Nanobody design against a Verrucomicrobiae sialate O-acetylesterase

An alanine near the end of a helix is the most distinctive residue of this site on the Verrucomicrobiae sialate O-acetylesterase. Small as it is, all three CDRs of the starting nanobody (VHH) reach it. The structures and binding outcomes described here are computational predictions, not assay results.

Target sequence: MKTRAQFLTFLTFAVLATTCVSQVQAQGGKTPDVVFLFIGQSNMAGRAAIEAEDEGVIPGALLWNIGEKKWEPAEAPFNRYSPHRKELSMQRLNPGPSFAKAWLAANPGKTIGIVCSVRGGTKIEEWEKGREKPFPLYDSAIAATKEALAAGGAKLGGILWHQGEGNSGAAAAYPEKLSRLVETLRQEFGNPALPFVFGQIGQWNPDYAAFNTMIVEQPARIPHSACVRTDGLTNIDDAHFDSKSQRELGRRYFDAWKSLQ

Starting nanobody: QVQLQESGGGLVEAGGSLRLSCLGSGLTSRFFAMGWFRQAPGKEREFVASILWSDGSTNYADSVKGRFTISRDNAKNTVYLQMSSLKPEDTAVYYCAGVSGNAWQVWGQGTQVTVSS

Predicted starting complex, target first:
Amino acid sequence: MKTRAQFLTFLTFAVLATTCVSQVQAQGGKTPDVVFLFIGQSNMAGRAAIEAEDEGVIPGALLWNIGEKKWEPAEAPFNRYSPHRKELSMQRLNPGPSFAKAWLAANPGKTIGIVCSVRGGTKIEEWEKGREKPFPLYDSAIAATKEALAAGGAKLGGILWHQGEGNSGAAAAYPEKLSRLVETLRQEFGNPALPFVFGQIGQWNPDYAAFNTMIVEQPARIPHSACVRTDGLTNIDDAHFDSKSQRELGRRYFDAWKSLQ
Amino acid sequence: QVQLQESGGGLVEAGGSLRLSCLGSGLTSRFFAMGWFRQAPGKEREFVASILWSDGSTNYADSVKGRFTISRDNAKNTVYLQMSSLKPEDTAVYYCAGVSGNAWQVWGQGTQVTVSS
């Protein structure tokens, strides 16, 4: 009996060790169960500092390497492979890492994939299909996402958009442009119910007030969409969220996405 | 409407070769990629290889890179997986699949590949 128990105990430890090794290897060689596309301007590109708590590989998250066309273990900065701007100082902390962590906590044993194709300093008009200046932003994001799906990303689970600072002076014109962007994205992926999540911009800047009032109304115009509020979030400058707020923004993006499920 | 049918599986010795075929019927032009997944007993289904419909570019899982080759025949609406240097670890049911819209949505019934040591 004691000899059998010791044998069973050693087999149990061996099985547990094998299981741990298998999970680590599967994570390194897995493809995503769901893919998310991140697009927008500088707050989605990432201007906030990457702090110690943001460092390192996120277990269960994969980042699409746009240049090498492969999935790799995800770590901040998530916008590092954007073809639109190469300087890493312009691609720091964005909402991606905290969104991924929130998704993984809600989906144990599953793998999330991130495609991040963002450029700061852009207006929504520059994201229209077929626009070439300053860069083919829409077309590049679509191509990267289709390549990521073709490389084994099981499905596109949603599109996360953060942009509006460049359009804050013309807030009344934004609703039609946002609706049109969403329509073309959904047509591109053949899914009229594709989840689309977007957000308010900084509340601390009074020049953004008209935009922030308008943007929270847009889910009533765009089915299967949700708007993230930015109440209580804080800044590093007139336009950009600080690191604490970027982490909270990612959690709020996840909650908004989840509400569409 | 779209159906995928795999063929070419079987038993092969380690180091051997097999060629899998996937015949598409229906409106496969709605796919932007087709490819192969596999599922070994007790494991999750995993990506093997794919080919983009638009330009023929290919993707491979690291575990098969250099040993497997995906190709297509546009005239026959068929995708192939040439498997060489097969290992016992390649033993699985192999599924052909297509990406339509935003997901890998269309799947074949699967074909068994068994690699004996």

Numbering is sequential along each chain, with no antibody scheme applied. The alanine is target A150, in a helix that includes K146 to A151 and leads into the loop G152 to L156. Binder A33, S50, L52 and W104 gather around it, framework F47 lies on target T31, A151 and G152, and CDR3 hydrogen-bonds to the loop's backbone. Each variant is made from, and compared with, the best design so far, called the incumbent.

1. The G101K variant's affinity probably sinks far below the incumbent's. Binder G101, in CDR3, only grazes target F189 and G190, yet with lysine there no reliable complex emerges. Glycine may allow a loop shape or a close approach that a long side chain prevents.

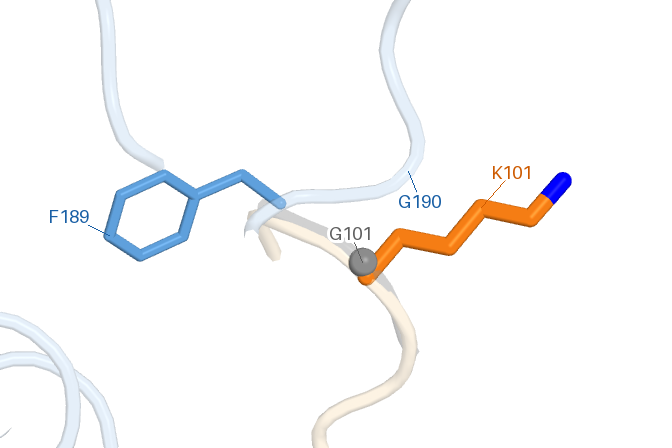
G101K near target F189 and G190, with the old side chain gray, the new one orange and target residues blue. Each close-up shows one of several predicted models, with close polar atoms joined by dashes; only those that persist from model to model count as bonds in the text.

2. The predicted affinity class for N102V is severely compromised. Binder N102, in CDR3, makes backbone-to-backbone hydrogen bonds with target L156 and F189, and its side chain also bonds to the L156 backbone. Valine cannot make that side-chain bond, but the variant has no trustworthy pose to show whether this is the cause.

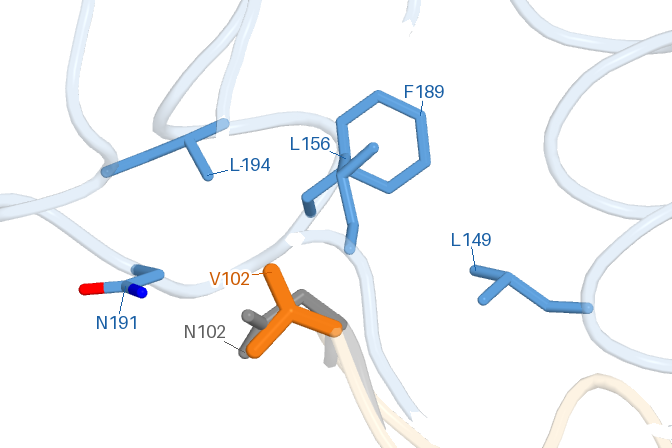
N102V with target L149, L156, F189, N191 and L194.

3. F32L/A33L/G101P/N102Y likely makes a much poorer binder than the incumbent. In CDR1, binder F32 rests on target K146 and L149, and A33 on A150. The variant reshapes both contacts, puts a rigid proline in CDR3 and replaces the hydrogen-bonding N102 with a ring. Its placement is uncertain, and no single mutation can be blamed.

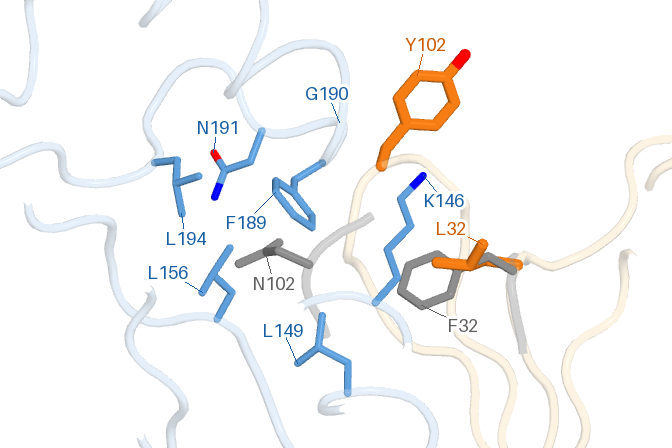
N102Y and F32L overlaid on the incumbent's pose, with target K146, L149, L156 and F189.

4. Next is L52D, which is predicted to hurt binding badly. Binder L52, in CDR2, covers target A150, and the aspartate variant finds no convincing binding mode. A carboxylate is a poor partner for a methyl group, and the nearby target E147 may repel it.

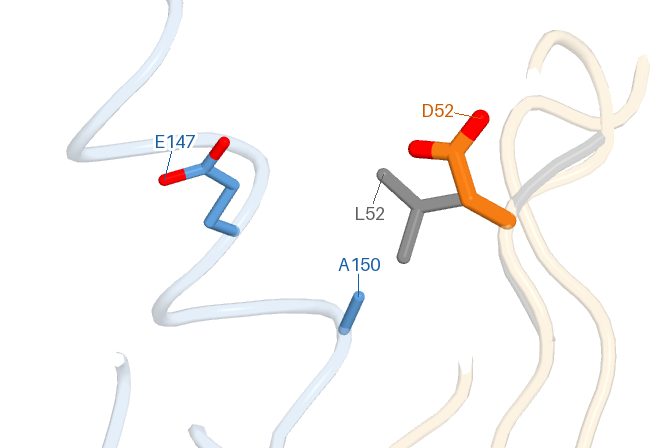
L52D overlaid on the incumbent's pose, with target E147 and A150.

5. The S50W/G101Y/N102W/A103Y variant's affinity probably falls well short of the incumbent's. Binder S50, in CDR2, hydrogen-bonds to the backbone of target A150, while A103 in CDR3 lies against target K155. Aromatic rings at these positions and at 101 and 102 leave the complex poorly defined. Crowding is plausible, though the effects cannot be separated.

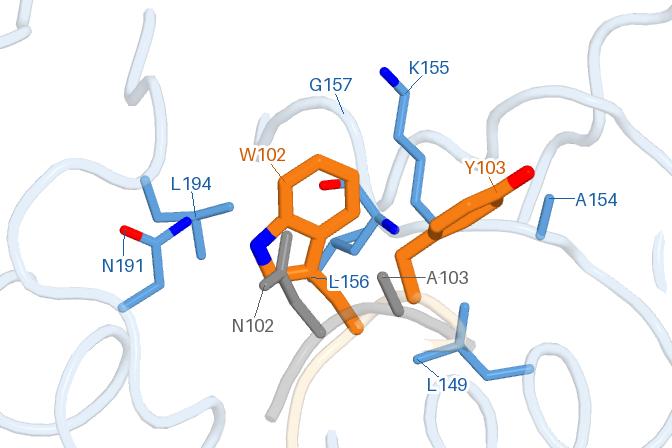
N102W and A103Y overlaid on the incumbent's pose, with target A154, K155, L156 and N191.

6. For R30S/M34I/G101K/N102Y, the computed affinity class is heavily compromised. Binder R30 and M34, in CDR1, have no lasting target contact, whereas G101 and N102 face target F189. No dependable pose results. G101K was very damaging alone and could account for the loss, so little is learned about the other mutations.

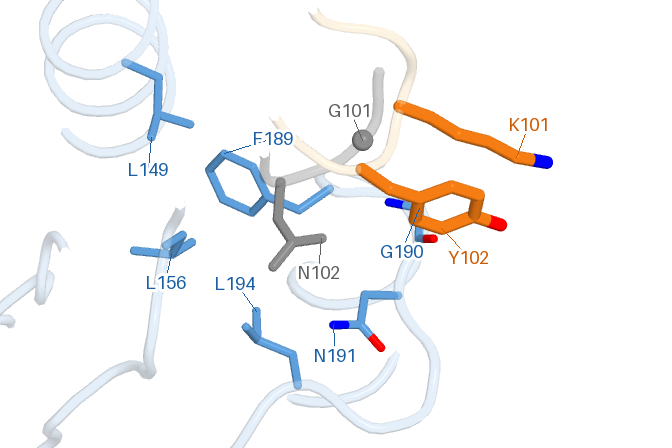
N102Y and G101K overlaid on the incumbent's pose, with target L156, F189, G190 and N191.

7. With S50R, the nanobody is likely a far weaker binder than the incumbent. The short hydroxyl side chain of binder S50 reaches the backbone of target A150. Arginine can also donate hydrogen bonds, but is presumably too long for this gap, and the variant cannot be placed with confidence.

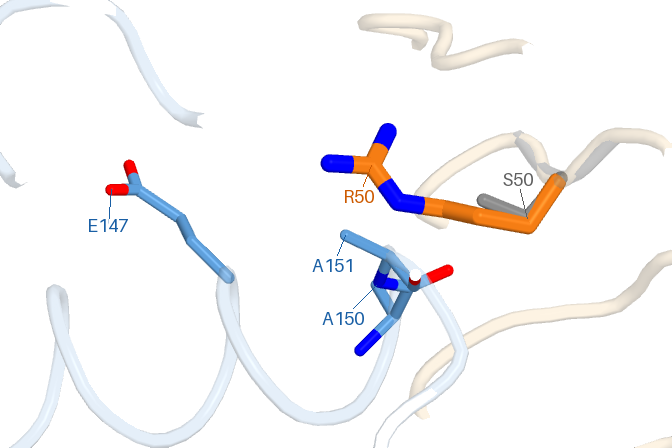
S50R overlaid on the incumbent's pose, with target E147, A150 and A151.

8. Consider S50D, which is expected to weaken binding greatly and again gives no reliable complex. Aspartate is much nearer serine in size, but normally cannot donate a hydrogen bond to a backbone carbonyl such as that of target A150. With both charges faring badly, the position seems to need a small, neutral donor.

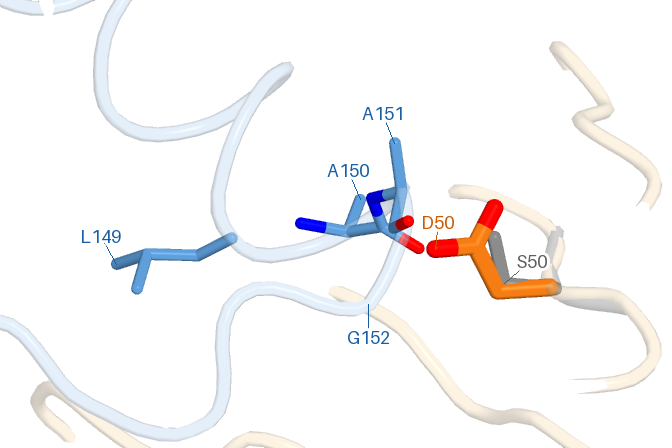
S50D overlaid on the incumbent's pose, with target L149, A150, A151 and G152.

9. The A33M variant's affinity probably drops far beneath the incumbent's. Binder A33 sits directly against target A150, and with methionine the pose becomes uncertain. Both side chains are nonpolar, so size is the likelier problem: the longer one may hold CDR1 away from the helix.

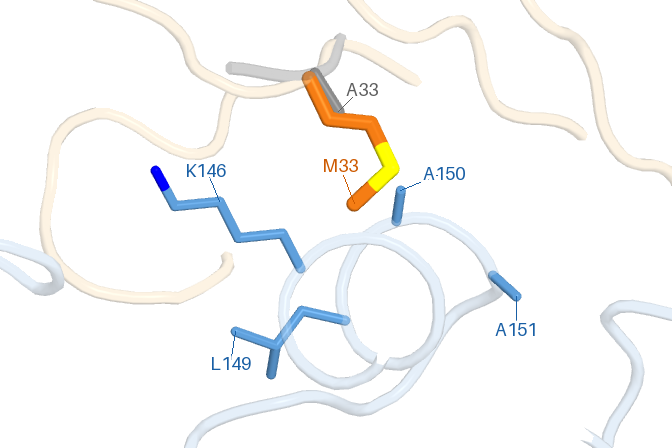
A33M overlaid on the incumbent's pose, with target K146, L149, A150 and A151.

10. The predicted affinity class for V99I is improved. Binder V99, in CDR3, has no persistent target contact, while isoleucine reaches target L149. The extra carbon plausibly closes a small hydrophobic gap while keeping valine's branched shape. This variant becomes the incumbent.

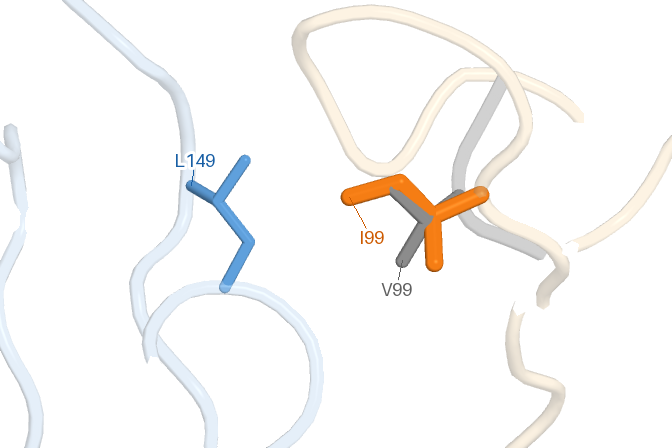
V99I with target L149.

11. A33R/S50Y/N59E/W104D likely yields a much poorer binder than the incumbent. Binder W104, in CDR3, hydrogen-bonds to the backbone of target L149, G153 and A154 and lies against A150 and A154, while N59 in CDR2 touches A151. The variant removes the indole, enlarges positions 33 and 50 and brings charges to a mostly nonpolar patch. It has no credible pose, and any of these changes could be responsible.

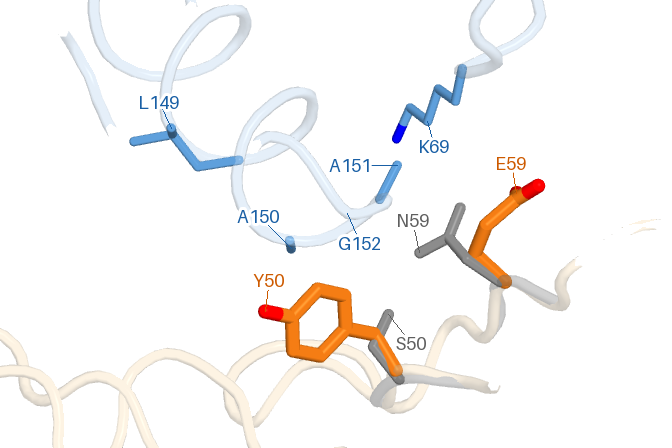
N59E and S50Y overlaid on the incumbent's pose, with target K69, A150, A151 and G152.

12. Now take N102I, which is predicted to leave binding about the same. Isoleucine loses the side-chain hydrogen bond to target L156 and the backbone bond to F189. It keeps the backbone bond to L156 and the incumbent's contact with N191, and adds packing against L156, which may compensate. Asparagine is therefore not essential here. The contacts do not explain why valine fared so much worse, although it was tried before V99I. The incumbent keeps N102.

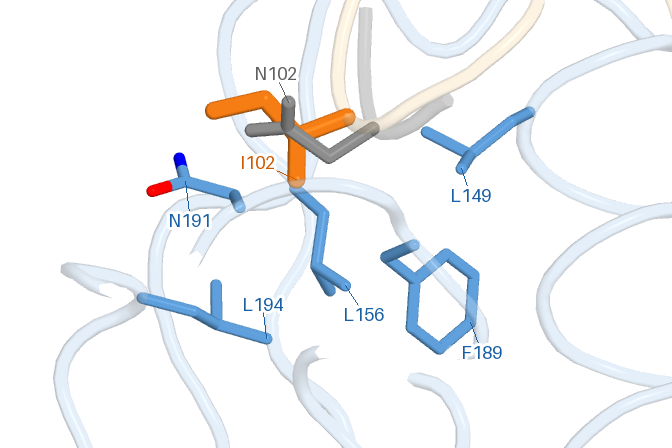
N102I with target L149, L156, F189, N191 and L194.

13. The A33G variant's affinity probably sinks below the incumbent's. Without its methyl group, binder position 33 loses steady contact with target A150, and the neighboring F32 also slips off L149. Alanine appears to fill a small space and help seat CDR1, though shrinking it costs less than enlarging it did.

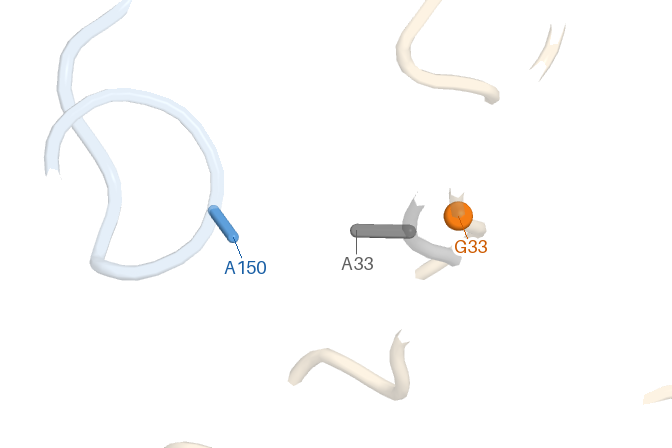
A33G with target A150.

14. For R30N/F32Y/W53L/I99V, the computed affinity class is improved. Binder N30 brushes target G190, where arginine made no steady contact. Y32 stays on K146 but no longer on L149, and position 53 in CDR2 remains off the target. The restored V99 now touches L149, so that contact does not require isoleucine, while L52 loses its contact with A150. These shifts do not explain the gain, and no single mutation can take the credit. The whole set carries forward as the new incumbent.

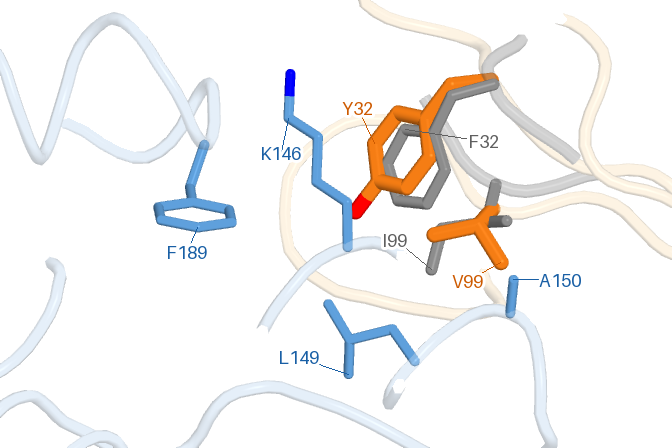
F32Y and I99V with target K146, L149, A150 and F189.

15. A33W likely gives a far poorer binder than the incumbent. The close fit of binder A33 against target A150 gives way to an ill-defined complex. As with methionine, the probable reason is a side chain too large for the space beside the helix.

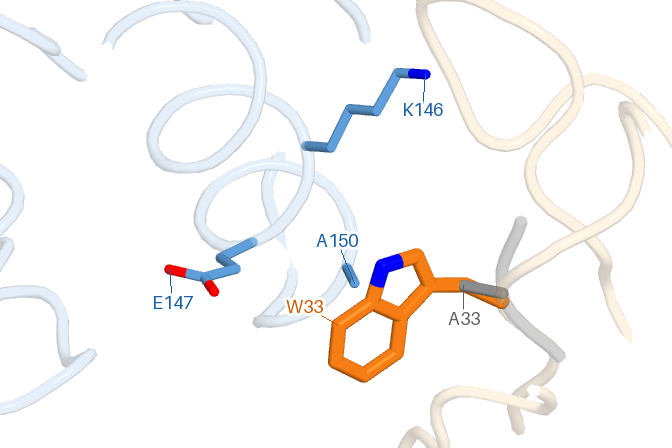
A33W with target K146, E147 and A150.

16. Turn to N59F, which is predicted to help binding. Binder N59 touches only target A151. Phenylalanine keeps that contact and extends to A150, E147 and the strand residue W64, and binder L52 regains A150. The ring probably succeeds because it has room to cover the helix alanines and reach an aromatic neighbor. This variant becomes the incumbent.

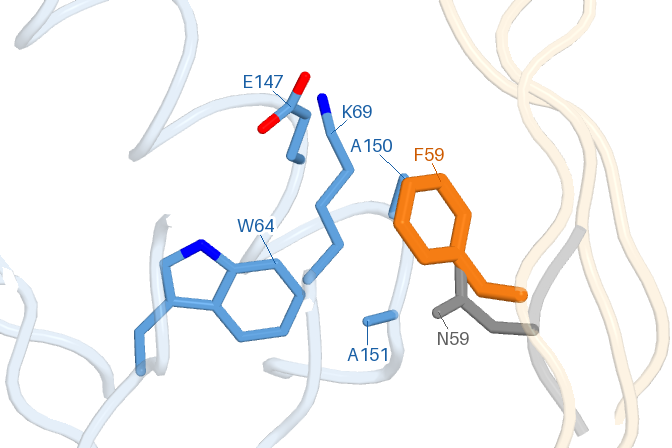
N59F with target W64, K69, E147, A150 and A151.

The best design overall carries R30N/F32Y/W53L/N59F, with position 99 back at its original valine. It is predicted to bind far better than the starting nanobody, and its interface is modelled with confidence.

Final nanobody: QVQLQESGGGLVEAGGSLRLSCLGSGLTSNFYAMGWFRQAPGKEREFVASILLSDGSTFYADSVKGRFTISRDNAKNTVYLQMSSLKPEDTAVYYCAGVSGNAWQVWGQGTQVTVSS

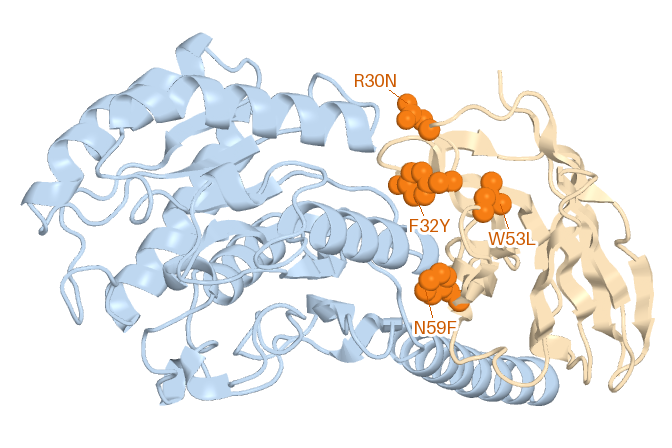
The whole final complex, with the target pale blue, the binder pale orange and side chains that differ from the start as orange spheres.

The predictions favor a close, mostly nonpolar fit around target A150 and A151, held by hydrogen bonds to the target's backbone. At the center, they favor alanine at binder position 33, a small neutral donor such as serine at 50 and leucine over aspartate at 52. Added bulk pays off at 59, where phenylalanine reaches target W64. Binder F47 and an aromatic residue at 32 complete the packing, although neither was varied alone.

In CDR3, the favored designs keep G101, A103 against target K155, and W104 across the end of the helix, the last two also without individual tests. Valine or isoleucine at 99 can reach target L149. Position 102 pairs with the backbone of target L156 and accepted isoleucine in place of asparagine with I99 present.

The predictions argue against enlarging or removing the side chain at binder 33, charge at 50, an acid at 52, lysine at 101 and valine at 102. Binder D55 remains close to the like-charged target E147, a possible repulsion that no variant tests.